# Reading a nanobody interface on an IS110 family transposase

The target is a bacterial IS110 family transposase, possibly just one domain of it: MKFYIKQHKYYCSIDLHTRSMYVCILDSKSQVKFHKNIKTSPDALMKAIKPYLDDLVVAHVLPALGSRFL

The starting binder is a nanobody: QVQLQESGGGLVAAGGSLRLSCAASGNISSGTALGWYRQAPGKERELVASIDSDGDTNYADSVKGRFTISRDNAKNTVYLAMASLKPEDTAVYYCAAIEVRLSGLGGGSFNRYYYWGQGTQVTVSS

This is the structural model for those sequences.
């Protein structure tokens, strides 16, 4: 079964690594609102996403290539 | 783990002012923002204002220049000063804590947790 994701105002993808993460936030028209490599910490992440908390969906959290080395 | 208690709602004439307060109890991590959401009848809950642990603020476009969020870290209390109120500001206002957590388990994960107060009614008469 395929799930349809409803349209939201903001979409976030995160490429998560141990010391840093690459955070990208797009609006519904694919315009870049945030695109930065930041420290891997809850406070840095909150500062990045806080302007978009009205309707933010996290589409990807991508440590998959790095983390699969488990 | 975070408990929130709002106060300060009520009835006010258009153009008037009101100040909401929210006392937070429990531990507020650096990855936690405090804020105000509102929900008018028949509408979805919307973010009004937020403030992070560093005091950085964000506002909905509909309230910029009229509403001010602030916090008193010693009292663990967040405030919403509302000025130039309009009938469309009529809603139940909810205090919220939004916590983000990052975990390294199983290739890393990101979780958001929302903690809500009971809500306080603000009614702006025309």
């Amino acid at each position: 079964m395929k799930f349809y994701i409803k349209q939201h105002k903001y979409y976030c993808s995160i490429d998560l690594h141990t010391r840093s993460m690459y955070v990208c936030i797009l609006d519904s028209k694919s315009q870049v609102k945030f695109h930065k490599n930041i420290k891997t910490s809850p406070d840095a992440l909150m500062k990045a996403i806080k302007p978009y908390l009205d309707d933010l969906v996290v589409a990807h959290v991508l440590p998959a290539l790095g983390s699969r080395f488990l | 783990q975070v408990q929130l208690q709002e106060s300060g709602g009520g009835l006010v004439a258009a153009g008037g002012s009101l100040r909401l307060s929210c006392a937070a109890s429990g531990n507020i991590s650096s990855g936690t923002a405090l804020g105000w959401y509102r929900q008018a009848p028949g509408k979805e809950r919307e973010l009004v204002a937020s403030i992070d642990s560093d005091g950085d603020t964000n506002y909905a476009d509909s309230v910029k220049g009229r509403f001010t969020i602030s916090r008193d870290n010693a009292k663990n209390t967040v405030y919403l000063a509302m000025a130039s109120l309009k009938p469309e500001d009529t809603a139940v206002y909810y205090c919220a804590a939004i916590e983000v957590r990052l975990s390294g388990l199983g290739g890393g994960s990101f979780n958001r947790y929302y903690y809500w107060g009971q809500g306080t009614q603000v009614t702006v008469s025309s």

Numbering runs sequentially along each chain, with no antibody scheme. All structures and outcomes here are computed predictions, untested by experiment.

The nanobody sits against a target helix running from about Pro42 to Lys50. In CDR2, its Asp52, Asp54 and Asp56 form salt bridges with target Lys47, while its Ser50 and Asn58 meet target Lys50. Its Ala33, Ile98 and Val100 cover target Met46, and its Leu102 and Phe110 reach hydrophobic surface around target Leu45. Each step makes substitutions in the parent, the best design so far.

## Ile98Lys/Gly106Ser

Would Ile98Lys/Gly106Ser hurt binding?

Result: Yes, it is predicted to hurt, and no reliable pose emerges. Binder Ile98 lies against target Met46 and Leu53, probably a poor place for a charge. Gly106 has no lasting contact, but changing it could affect the loop, so neither substitution is singled out.

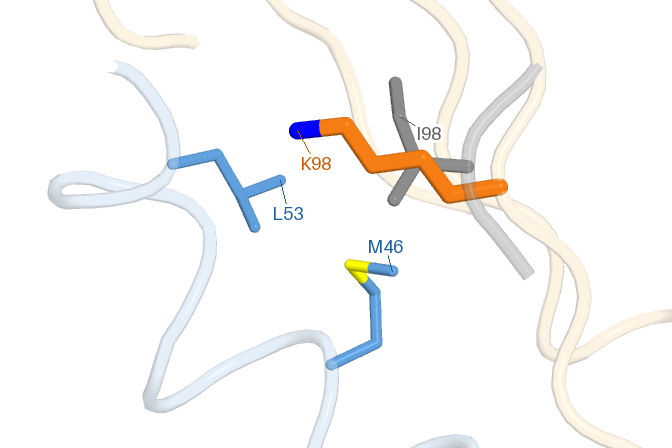
Ile98Lys, overlaid on the parent's pose beside target Met46 and Leu53, with the old side chain gray, the new orange and target residues blue. Here and below, any dashes link polar atoms that lie close in one sampled model; the text counts only contacts that most of the models share.

## Asn58Leu/Ser109Ile

Can you tell how binding shifts, if at all, with Asn58Leu/Ser109Ile?

Result: Predicted binding shifts upward, making this the parent. Binder Leu58 still rests on target Lys50 but loses asparagine's hydrogen bond to it and the contact with Pro51. Ile109 finds no steady partner. Framework Tyr37 replaces Leu47 against target Asp54, yet the contacts offer no clear explanation.

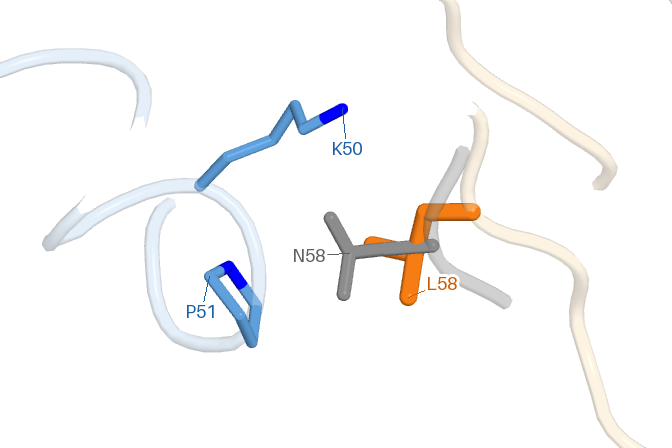
Asn58Leu with target Lys50 and Pro51.

## Leu58Asp

How would binding change if the binder took on Leu58Asp?

Result: It is expected to strengthen, and Asp58 is carried forward. Where leucine only leans on target Lys50, aspartate forms a salt bridge and also touches Pro51. Charge pairing plausibly helps, though the pose moves too, returning binder Leu47 to target Leu53 and Asp54.

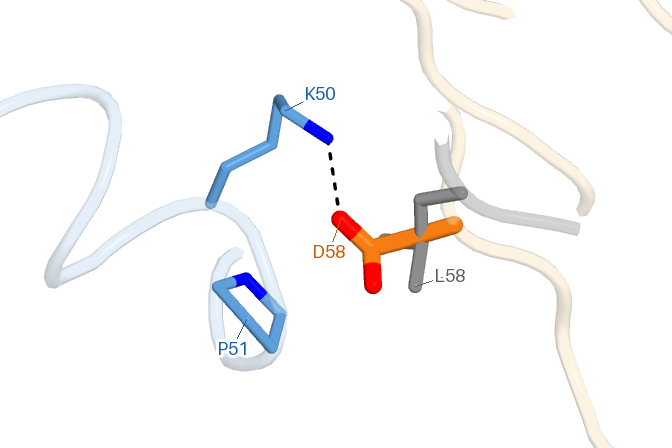
Leu58Asp with target Lys50 and Pro51.

## Ala33Trp

Is Ala33Trp beneficial, detrimental or neutral?

Result: Strongly detrimental in the prediction, with no dependable pose. Alanine in CDR1 sits directly against target Met46, where a bulky indole probably lacks room.

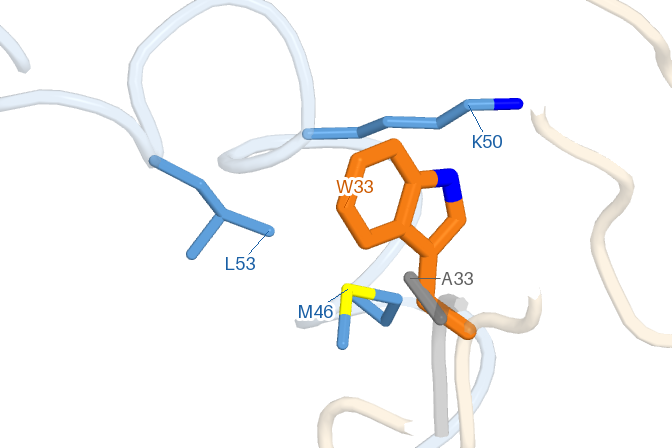
Ala33Trp with target Met46, Lys50 and Leu53.

## Val100Thr/Gly108Glu

Is binding gained or reduced with Val100Thr/Gly108Glu?

Result: Predicted binding is greatly reduced, and the pose becomes uncertain. Threonine puts a hydroxyl where binder Val100 meets nonpolar target Pro42, Leu45 and Met46. Glutamate adds charge where Gly108 grazes target Leu16. Either could be costly.

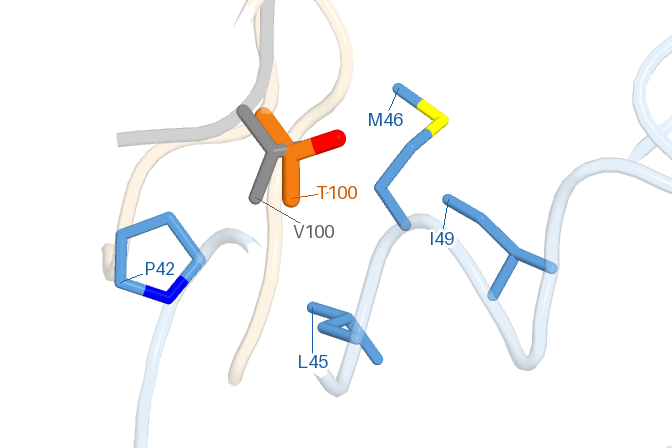
Val100Thr, overlaid on the parent's pose beside target Pro42, Leu45, Met46 and Ile49.

## Leu102Tyr/Arg112Leu

Would Leu102Tyr/Arg112Leu bind less well than the parent?

Result: No, it is predicted to bind better, and both substitutions stay. Binder position 112 trades a hydrogen bond to the backbone of target Leu56 for packing against Ile49 and Val58, which suit leucine. Position 102 by now only brushes the target, with either residue. The new packing is a plausible cause, though not isolated.

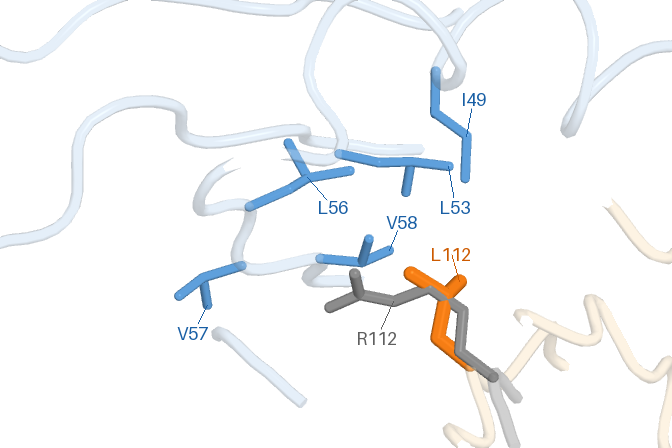
Arg112Leu with target Ile49, Leu53, Leu56, Val57 and Val58.

## Asp58Glu/Tyr102Leu

Would Asp58Glu/Tyr102Leu harm the binder's grip?

Result: Yes, it is predicted to. Glu58 keeps the salt bridge to target Lys50, but binder Ser50 and Asp56 lose their contacts with that residue. The longer acid may unsettle its neighbours, although the return to Leu102, which just skims target Leu16, could contribute.

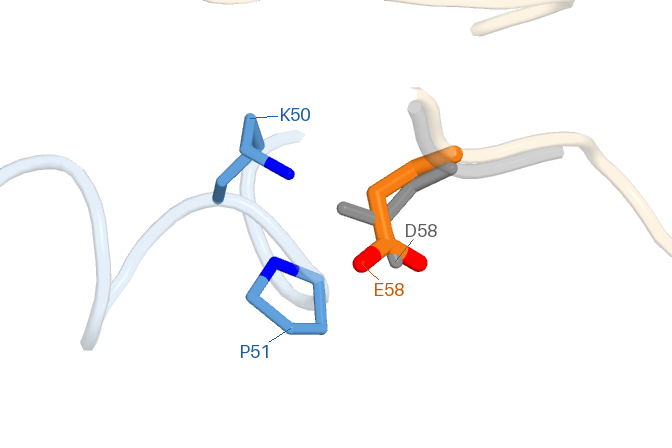
Asp58Glu with target Lys50 and Pro51.

## Asp52Glu/Asp56Tyr

Can you say which way binding moves, if at all, with Asp52Glu/Asp56Tyr?

Result: Predicted binding falls sharply, leaving no trustworthy pose. Both binder aspartates pair with target Lys47 and contact Lys50. Lengthening one and neutralising the other may disrupt a closely fitted acidic cluster.

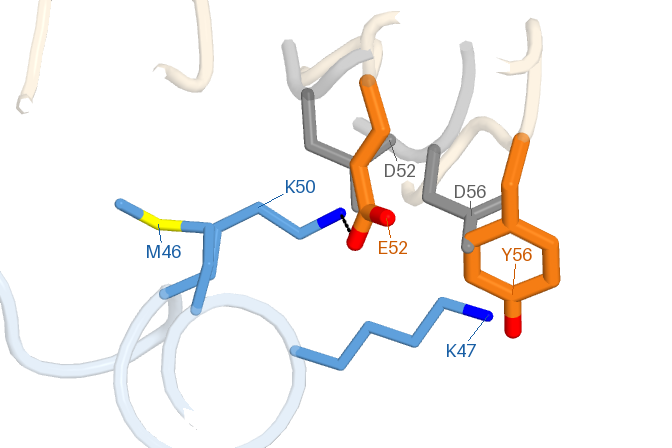
Asp52Glu/Asp56Tyr with target Met46, Lys47 and Lys50.

## Asn111Ser

How would binding respond to Asn111Ser?

Result: It is not expected to shift, so the parent stays. Binder Asn111 only grazes target Leu70, and serine has no consistent contact, so little seems at stake.

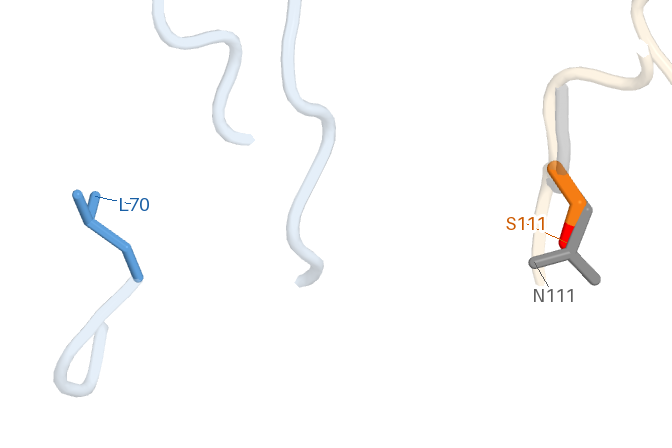
Asn111Ser with target Leu70.

## Asp56Tyr/Thr57Ser

Which label fits Asp56Tyr/Thr57Ser: beneficial, detrimental or neutral?

Result: Neutral, as modelled, and not kept. Binder Tyr56 loses the salt bridge to target Lys47 but retains the backbone hydrogen bond to Lys50, which position 57 still brushes. CDR1 also loses its hydrogen bonds to target Asp43. Tolerance of Tyr56 here suggests that the earlier Asp52Glu/Asp56Tyr loss involves Glu52, alone or in combination.

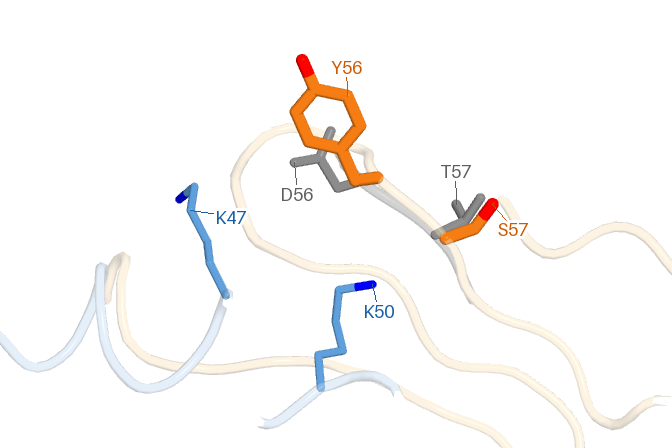
Asp56Tyr/Thr57Ser with target Lys47 and Lys50.

## Ala33Trp

Is binding gained or reduced with Ala33Trp in the present parent?

Result: Predicted binding is again greatly reduced. This time there is a pose, with tryptophan reaching beyond target Met46 to Lys50 and Leu53. However, binder Tyr37 and Leu47 let go of Leu53, and binder Ser30 loses its hydrogen bond to target Asp43. The ring seems to gain contact by displacing others.

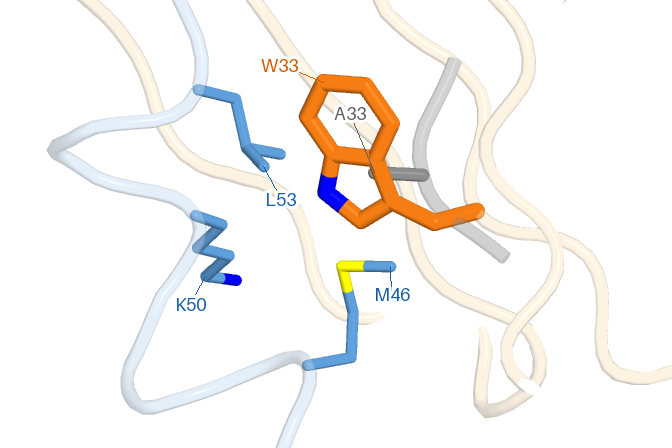
Ala33Trp with target Met46, Lys50 and Leu53.

## Gly31Ser/Val100Met

Would Gly31Ser/Val100Met bind less well than the parent?

Result: No, about as well in the prediction, and the parent stays. Binder Ser31 keeps the backbone hydrogen bond to target Asp43 and adds packing there and on Pro42. Met100 extends valine's reach to target Ile49, while binder Leu112 loses target Val58. These changes may cancel.

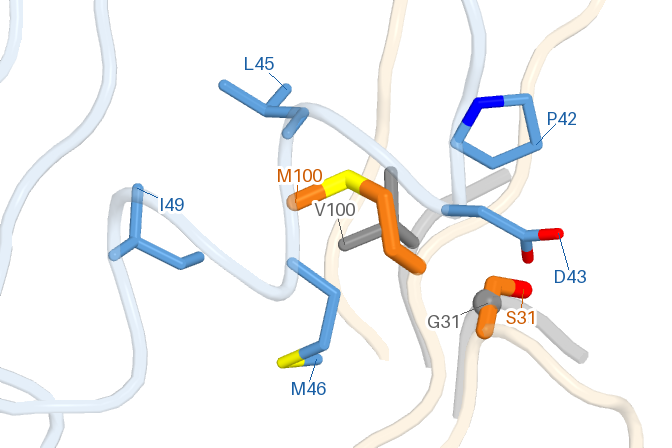
Gly31Ser/Val100Met with target Pro42, Asp43, Leu45, Met46 and Ile49.

## Asp54Tyr/Ile109Phe

Would Asp54Tyr/Ile109Phe hurt binding?

Result: No real effect is predicted, and neither is adopted. Binder positions 52 and 54 lose their salt bridges to target Lys47, but Tyr54 hydrogen-bonds to target Asp43 and lies against it, perhaps compensating. Phe109 rests on target His60, as Ile109 now does.

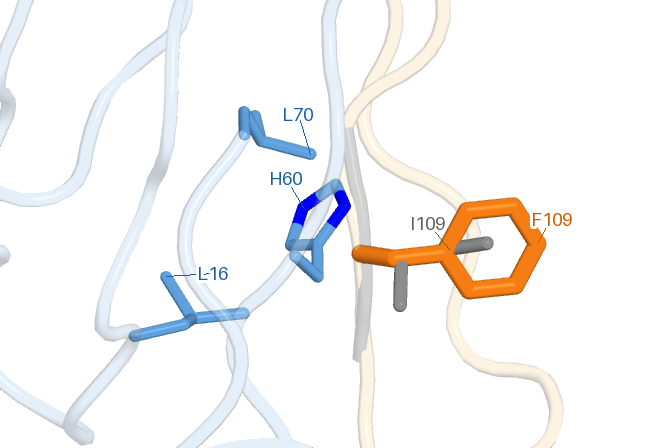
Ile109Phe with target Leu16, His60 and Leu70.

## Phe110His/Leu112Ile

Can you tell whether binding shifts with Phe110His/Leu112Ile?

Result: Predicted binding drops steeply, without a credible pose. In the parent, binder Phe110 nestles among target Leu16, Met21, Thr40, Ser41, Pro42 and Leu45, and forms a backbone hydrogen bond to His60. Polar histidine probably suits this largely nonpolar pocket less, though Ile112 also changes the shape offered to target Ile49 and Val58.

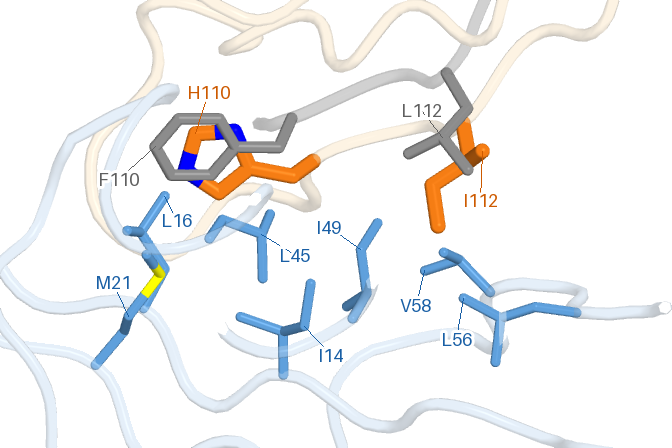
Phe110His/Leu112Ile with target Ile14, Leu16, Met21, Leu45, Ile49, Leu56 and Val58.

## Tyr114Val

How would binding change with Tyr114Val?

Result: It is expected to weaken greatly. Binder Tyr114 only skims target Leu53 and Leu56, whereas valine packs against Leu53. Yet binder Ser30 and Gly31 lose their hydrogen bonds to target Asp43, and Tyr37 switches its backbone partner from target Leu53 to Lys50. The tyrosine may support the binder's overall placement.

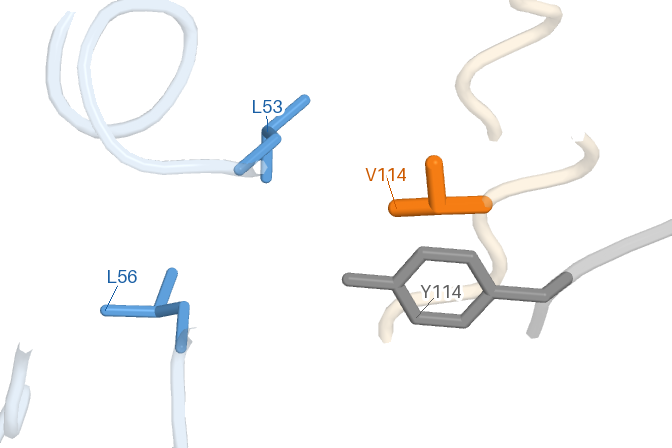
Tyr114Val with target Leu53 and Leu56.

## Asp54Asn/Val100Ile

Is Asp54Asn/Val100Ile beneficial, detrimental or neutral?

Result: Detrimental, as computed. Binder Asn54 loses touch with the target, and Asp52 also loses its salt bridge to target Lys47. Unlike Tyr54, asparagine finds no replacement partner, which may matter. Ile100 keeps valine's contacts but cannot be ruled out.

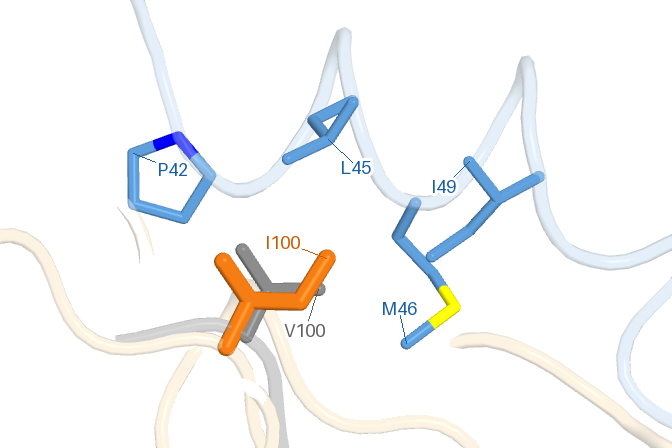
Val100Ile with target Pro42, Leu45, Met46 and Ile49.

## Val100Ile/Tyr114Phe

Is binding gained or reduced with Val100Ile/Tyr114Phe?

Result: Predicted binding is greatly reduced. Binder Ile100 adds contact with target Ile49, while Phe114 loses tyrosine's faint touch on target Leu53 and Leu56. These small changes do not explain the drop. The missing hydroxyl may matter, but Ile100 also appears in the preceding loss.

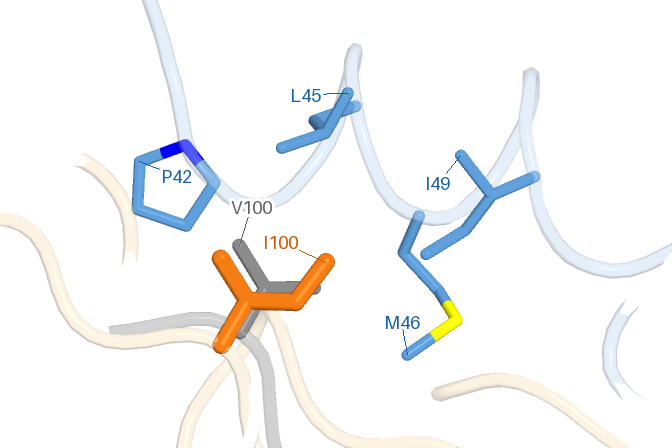
Val100Ile with target Pro42, Leu45, Met46 and Ile49.

## What the target wants

The best design carries Asn58Asp/Leu102Tyr/Ser109Ile/Arg112Leu and is predicted to bind far better than the start, with moderate confidence in its interface: QVQLQESGGGLVAAGGSLRLSCAASGNISSGTALGWYRQAPGKERELVASIDSDGDTDYADSVKGRFTISRDNAKNTVYLAMASLKPEDTAVYYCAAIEVRYSGLGGGIFNLYYYWGQGTQVTVSS

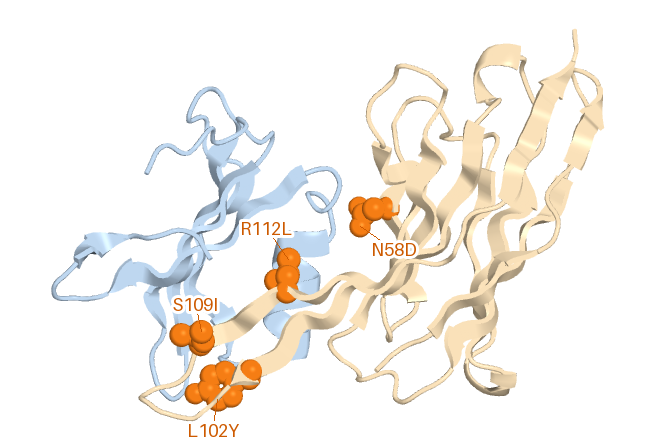
The final complex, target pale blue and binder pale orange, with side chains that differ from the start as orange spheres.

The predictions favor short acids in CDR2 facing target Lys47 and Lys50, especially binder Asp58 and probably Asp52. Binder positions 54 and 56 each accept tyrosine in the pairs tried, without gain.

They also favor fitted nonpolar side chains on the binder: small Ala33 and Ile98 over target Met46, Val100 along the helix, Phe110 in the pocket by target Met21 and Leu45, and Leu112 on target Ile49 and Val58. Binder Tyr114 appears worth keeping despite its light contact.

The predictions argue against bulk at binder position 33 and replacing Tyr114. Less certainly, because these come from paired substitutions, they disfavor polar or charged residues at 98, 100 and 110, isoleucine at 100, and longer acids at 52 and 58.